# Shaping a minibinder against a single-stranded DNA-binding protein

The surface covered by this binder consisted mostly of β-strands and their connecting loops, with small hydrophobic patches set among many charged side chains. It belonged to a single-stranded DNA-binding protein from Verrucomicrobiaceae, and the binder was a helical miniprotein of 78 residues.

Target sequence: MIDMNQLTITGNLVANPETQQAGEATVTRARLIHTESYKDRESGEWKKGEPMAIDFEIWNGYGEAFAKAATKGAAVLIEGRIRPNNYTRKEDGVTVYGYRVRVDRWQIVAKPGARPAAKGQARTRRGKGASAANG

Starting binder sequence: SRALRRAMARLAEEYGEEQAIVAARELRAEKRRFLRSAEGEDVSVERLVEALVDYGRQNAGIDDEEGLRELARALAEE

This is the structural model for those sequences.
């Protein structure tokens, strides 16, 4: 039996990513907001559902590259595994339960406020860079 | 409330409506947790505000401390 734990999602960064030392490694942490659209039965119009925040981390140099490439408001795609993210408050000893995504792959989909490439889709690899989507 | 609407509008202008909604939802959840754990203690509004601001800076991804404090105060005074 294969254990499966995989999430792929897009969203917009709430703030600039932050890189911190974690023992001998580094970790870059960020949060994206993802909101799905749905068609309202009553009005027939497209509406937005409740926004969902996804906290994520990217380890070592790959994460440092993310922090350099991405800023507040950027549209990003992440692929990774969901992990526990619990902490205990010092003041009263209460444990707050949560989740975060450990990212295996990321892609910058659009810069904040930047217009998407009007003539084509970005290509993520092929030696040409993202905007090389002259094609 | 008016204070809540004003705080939400400020954050929505800076971060977008969706991020403001998420932040308010998260701070309300933290308020509930904080008050439950305080069980019978007399918790001042200012202590609650500081707890919510600390939570928001660490967990909600808001770097506008004044806006976060406005939201935290509006929620603490509900």
């Amino acid at each position: 039996m294969i254990d499966m734990n995989q999430l792929t999602i897009t969203g917009n960064l709430v703030a600039n990513p932050e890189t911190q030392q974690a023992g001998e490694a580094t970790v870059t942490r960020a949060r994206l907001i993802h909101t799905e659209s749905y068609k309202d039965r009553e009005s027939g119009e497209w509406k937005k559902g409740e926004p969902m925040a996804i906290d994520f981390e990217i380890w070592n140099g790959y994460g440092e590259a993310f922090a350099k490439a991405a800023t507040k408001g950027a549209a990003v795609l992440i692929e990774g595994r969901i992990r526990p993210n619990n902490y205990t408050r010092k003041e009263d000893g209460v444990t707050v339960y949560g989740y975060r995504v450990r990212v295996d792959r990321w892609q910058i989909v659009a810069k904040p406020g930047a217009r998407p490439a009007a003539k084509g889709q970005a290509r993520t690899r092929r030696g040409k860079g993202a905007s090389a989507a002259n094609g | 409330s008016r204070a809540l609407r004003r705080a939400m509008a400020r954050l929505a202008e800076e971060y977008g409506e969706e991020q403001a909604i998420v932040a308010a939802r998260e701070l309300r959840a933290e308020k509930r947790r904080f008050l439950r754990s305080a069980e019978g203690e007399d918790v001042s509004v200012e202590r609650l505000v500081e707890a919510l601001v600390d939570y928001g800076r660490q967990n909600a991804g808001i770097d506008d401390e004044e806006g976060l404090r406005e939201l935290a105060r509006a929620l603490a005074e509900e």

All structures and binding changes described here were predicted by computation, not observed in an experiment. Each mutant was made from, and compared with, the best design so far, called the parent.

## 1. E18D

Binder E18, on helix 2, formed a salt bridge with target K48, hydrogen-bonded to T35, and lay against T35 and P51. Shortening it to aspartate was predicted to strengthen binding, and this mutant became the parent.

D18 kept both polar interactions and rested against target I33 and P51. Elsewhere, binder S37 lost its hydrogen bond to target R89, and binder Y55 its contact with target Y87. The shorter side chain may have held the same charge in place with less flexibility.

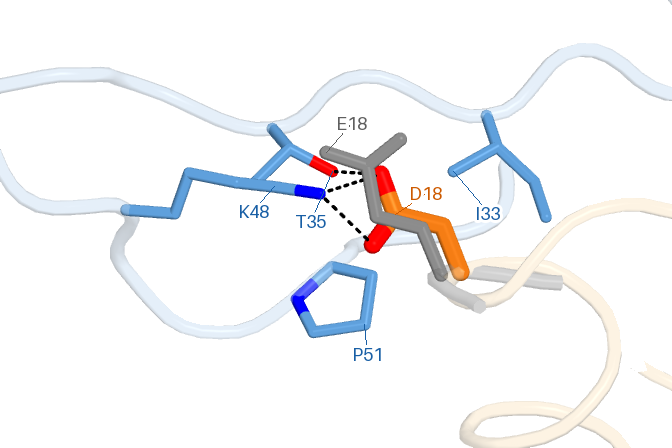
E18D beside target I33, T35, K48 and P51, with the old side chain in gray, the new one in orange and target residues in blue. Dashes in these pictures mark polar contacts in a single prediction; some don't hold up in repeat predictions, and the text doesn't count them.

## 2. G61M

Binder G61, in a loop, had no consistent contact with the target. Methionine left predicted affinity essentially unchanged, so the parent stayed. M61 reached target E18, A30 and R31, but losing glycine's backbone freedom may have offset the added contact.

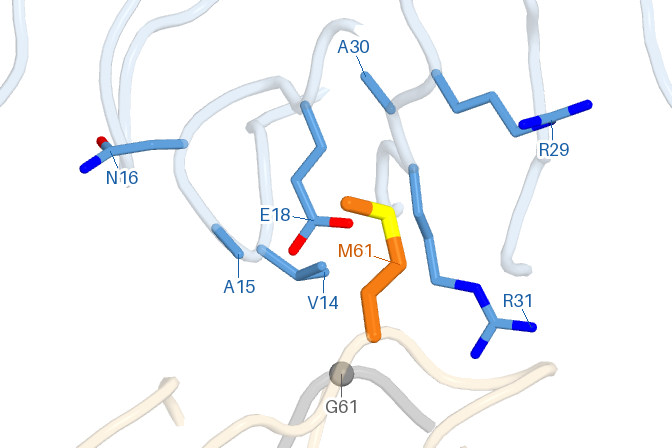
G61M with nearby target residues, including E18, A30 and R31.

## 3. R33K + N59E

Binder R33, on helix 2, lay against target V96, while binder N59, on helix 3, only grazed target R31 and Y87. The predicted effect of the pair was strongly negative, and it was dropped. The mutant could not be placed reliably on the target, so there were no contacts to explain the loss, and neither substitution could be singled out.

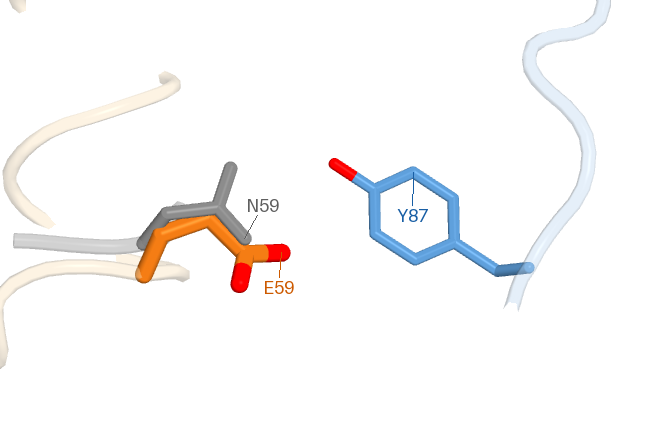
N59E beside target Y87.

## 4. Q19W

Binder Q19, on helix 2, rested on target V14 and I33. With tryptophan there, predicted affinity was much lower, and glutamine stayed. W19 touched the same two residues, so the contacts alone did not explain the drop. A bulky, largely nonpolar ring may have suited the site poorly despite its hydrophobic neighbors.

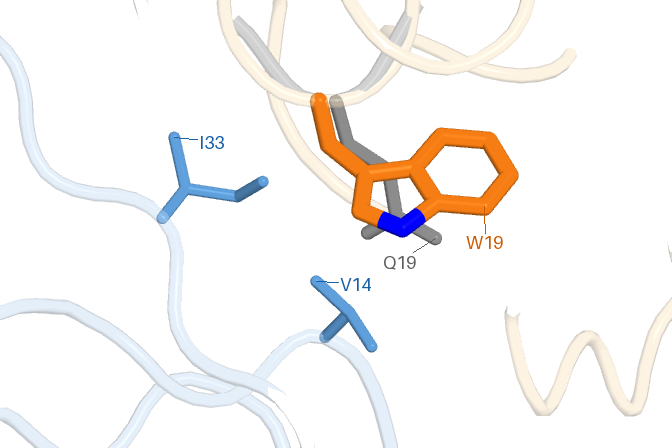
Q19W beside target V14 and I33.

## 5. R25L

On helix 2, binder R25 made a salt bridge with target E50 and a hydrogen bond to the backbone of P51. Leucine was expected to hurt badly and was not kept. No dependable binding arrangement emerged, probably because a leucine side chain could supply neither interaction.

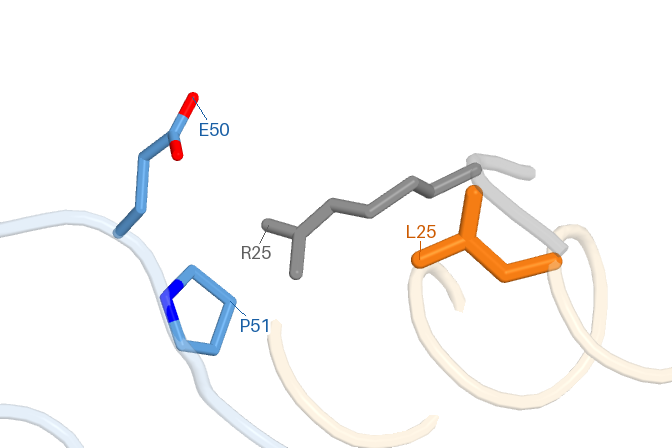
R25L beside target E50 and P51.

## 6. Q19E

This substitution put a negative charge on binder Q19, which lay against target V14 and I33. The mutant came out level with the parent in the prediction and did not replace it. E19 kept both contacts, suggesting that a polar side chain of glutamine's shape was acceptable with or without the charge.

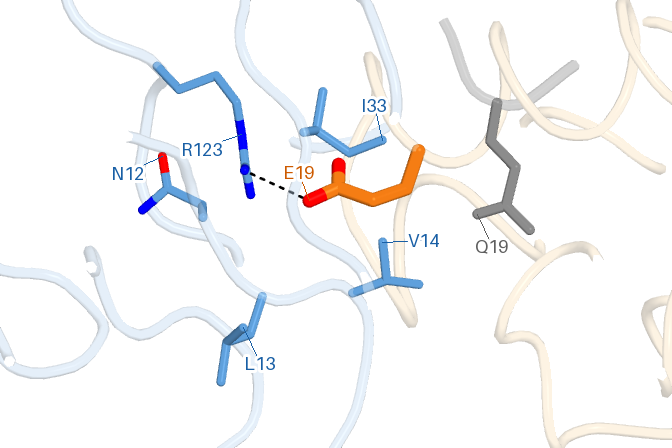
Q19E with nearby target residues, including V14 and I33.

## 7. D18S

Binder D18 paired with target K48, hydrogen-bonded to T35 and touched I33 and P51. Serine was predicted to weaken binding, so aspartate remained.

S18 preserved the bond to target T35 and the contact with P51, but lost K48 and I33. Since both glutamate and aspartate had formed the salt bridge, the missing charge was a likely cause, perhaps together with the reduced packing.

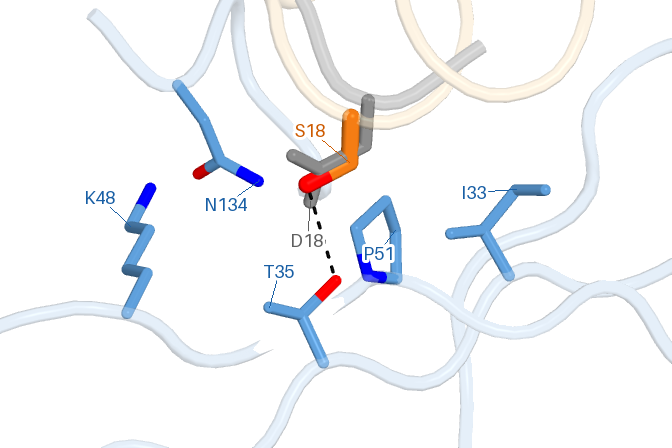
D18S with nearby target residues, including I33, T35, K48 and P51.

## 8. E26V

Binder E26, on helix 2, formed a salt bridge with target R31. The valine mutant came out far behind in the prediction and was discarded. Its position on the target was uncertain. Removing the charge pair was a plausible cause, and valine's low preference for helices may have added to it.

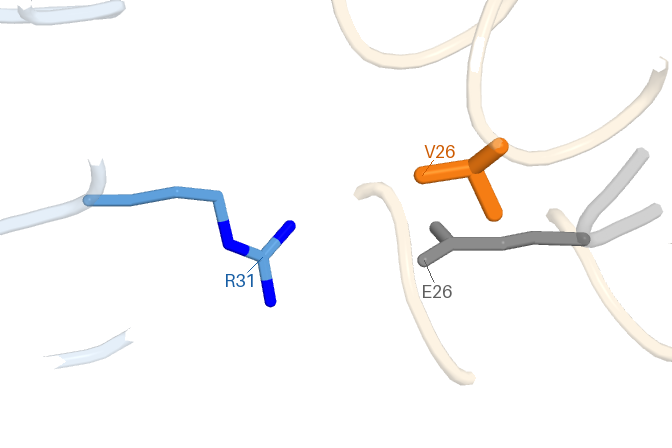
E26V beside target R31.

## 9. E14Q

Binder E14, on helix 1, hydrogen-bonded through its backbone to target K72. The predicted effect of glutamine was neutral, and the parent was retained. Q14 made the same bond, which presumably depended little on the side chain's charge.

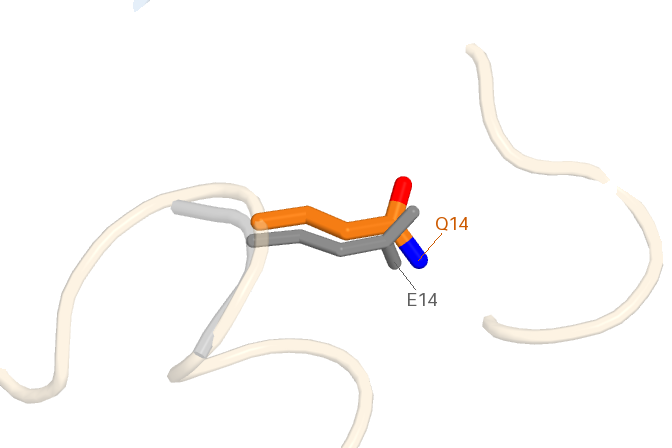
E14Q, with no target residue near enough to be drawn.

## 10. N59M

Binder N59 made only glancing contact with target R31 and Y87. Predicted affinity was higher with methionine, and N59M joined E18D in the parent.

M59 settled against target Y87, and its backbone hydrogen-bonded to R31. Elsewhere, binder Q19 gained a hydrogen bond to target R31, while target R89 gained a contact with binder F34 and recovered its hydrogen bond with binder S37. A flexible, nonpolar side chain against the aromatic ring may have helped seat the wider interface.

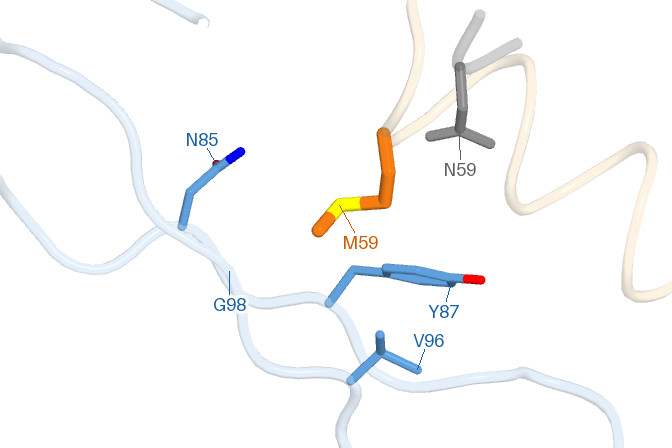
N59M beside target N85, Y87, V96 and G98.

## 11. E50K + A60L

Binder E50, on helix 3, had no lasting target contact, and binder A60, in the following loop, just brushed target R31. Together the substitutions were expected to hurt, and neither was kept.

Binder K50 formed a salt bridge with target E91, while L60 lay against target R31 and made a backbone hydrogen bond to it. These apparently favorable contacts did not explain the result, and this mutant alone could not show which substitution was responsible.

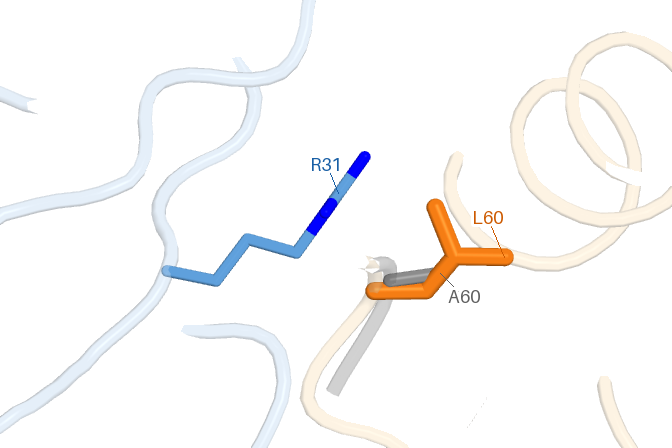
A60L beside target R31.

## 12. Q19M

In the current parent, binder Q19 touched target V14 and I33 and hydrogen-bonded to R31. Methionine was predicted to weaken binding greatly and was rejected.

M19 touched all three residues but lost the hydrogen bond. That may have contributed, although tryptophan had fared badly before the bond appeared. A preference for a polar side chain of glutamine's size would fit tryptophan, glutamate and methionine alike.

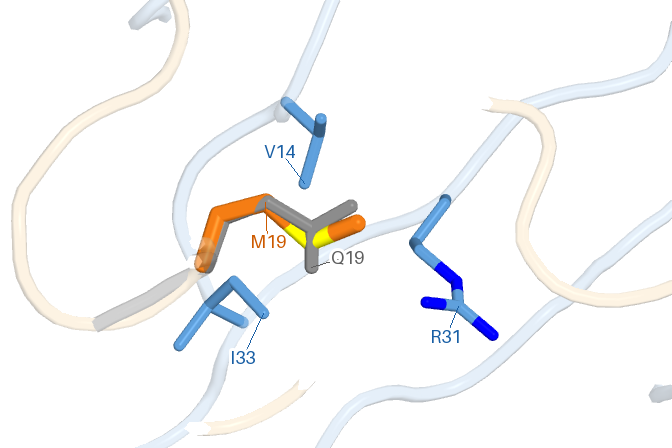
Q19M beside target V14, R31 and I33.

## 13. Q19M + A60L

This mutant changed both binder Q19, with its contacts to target V14, R31 and I33, and binder A60, which scarcely reached R31. It came out behind in the prediction, leaving the parent in place.

M19 packed as before, and the L60 backbone hydrogen-bonded to target R31. Binder R47 bonded to the backbone of target E91, and binder A51 also touched E91. However, binder E26 lost its salt bridge with target R31, and binder S37 its bond to target R89. The setback was smaller than with Q19M alone, so L60 seemed to compensate partly, perhaps by shifting the binder.

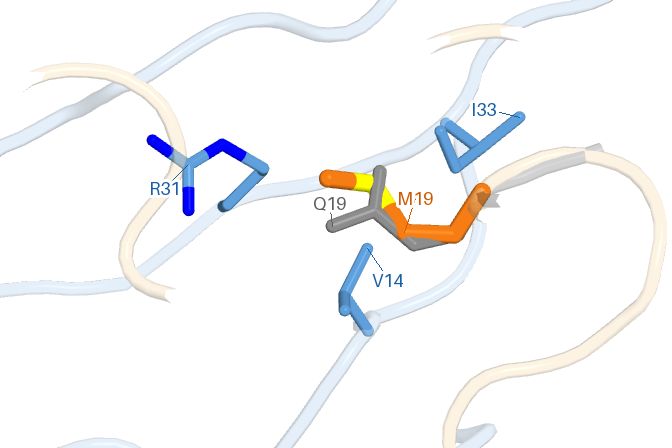
Q19M in the double mutant, beside target V14, R31 and I33.

## 14. R47K + D63R

Binder R47, on helix 3, made marginal contact with target E91, and binder D63, in a loop, sat near the like-charged target E18. The predicted effect was positive, and both substitutions entered the parent.

K47 lay against target E91, as did binder A51. R63 packed against target E18, formed a salt bridge with it and hydrogen-bonded to the backbone of N16. Binder S37 lost its bond to target R89. Turning repulsion into attraction at position 63 was a plausible explanation, but neither substitution was tested alone.

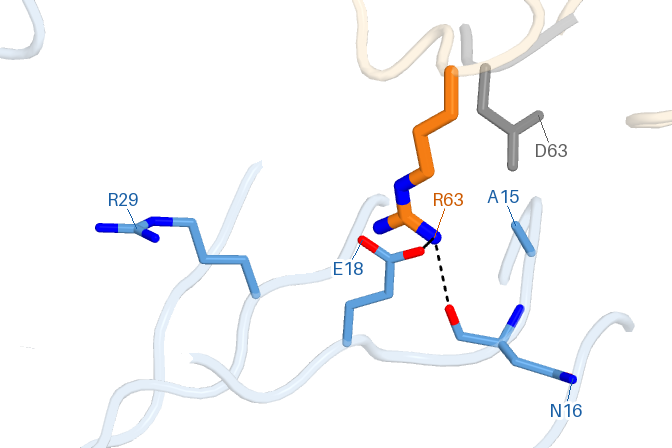
D63R beside target A15, N16, E18 and R29.

## 15. R25Y

Binder R25 still held target E50 by a salt bridge and the P51 backbone by a hydrogen bond. Predicted affinity was far lower with tyrosine, so arginine stayed. Y25 made neither interaction and only skimmed target E50. Together with the leucine result, this suggested a need for arginine's charge and long hydrogen-bonding reach.

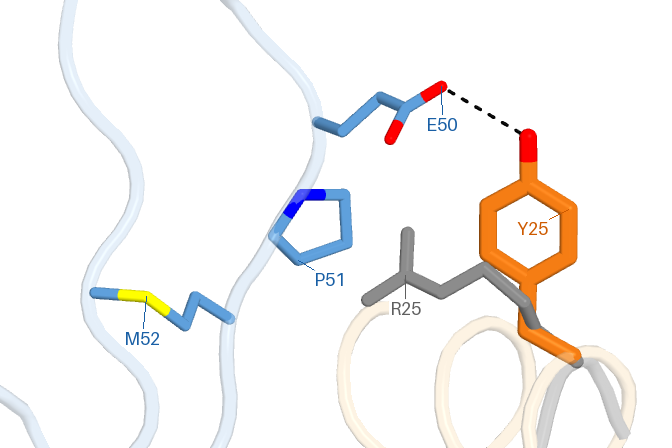
R25Y beside target E50, P51 and M52.

## 16. A60L

In this parent, the backbone of binder A60 hydrogen-bonded to target R31. Leucine alone was expected neither to help nor to hurt, and alanine was kept.

L60 packed against target R31 but lost the hydrogen bond, possibly an even trade. This cast suspicion on E50K in mutant 11, though the different parents left that uncertain.

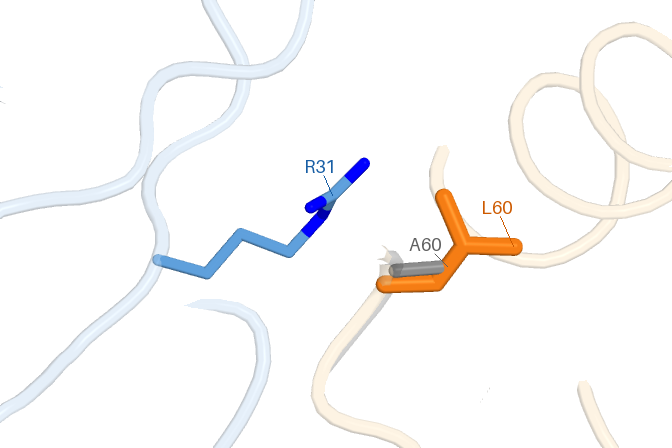
The single substitution A60L beside target R31.

## What this target wanted from a binder

The best design was mutant 14, carrying E18D + R47K + N59M + D63R. Its predicted affinity was far higher than that of the starting binder, and its interface was modelled with confidence.

Final binder sequence: SRALRRAMARLAEEYGEDQAIVAARELRAEKRRFLRSAEGEDVSVEKLVEALVDYGRQMAGIRDEEGLRELARALAEE

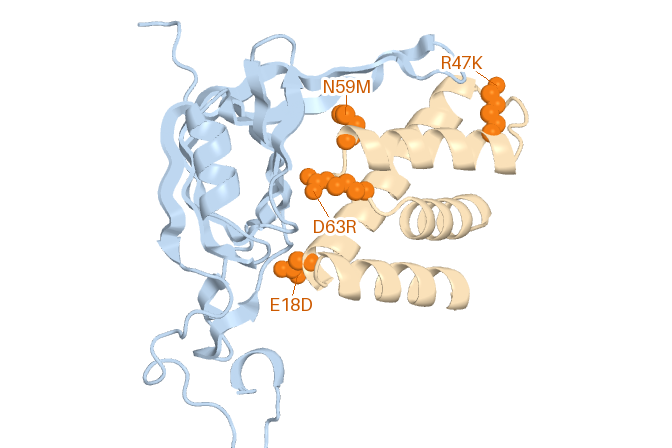
The final complex, with the target in pale blue, the binder in pale orange and side chains that differ from the start as orange spheres.

The predictions favored a helix 2 whose charges complemented the target's: aspartate at binder position 18 for target K48 and T35, arginine at 25 for target E50 and the P51 backbone, and glutamate at 26 for target R31. At binder position 19, beside target V14, they favored a medium-sized polar residue, glutamine or glutamate. Binder I21 and V22 covered target P51, and binder E30 and F34 engaged target R89, though these were never varied.

Beyond that helix, the predictions favored methionine at binder position 59 against target Y87 and, as a pair, lysine at 47 near target E91 and arginine at 63 near target E18. They disfavored removing the charges at binder positions 18, 25 and 26, or placing a large hydrophobic residue at 19. Extra nonpolar contact from loop position 60 or 61 brought no predicted gain on its own.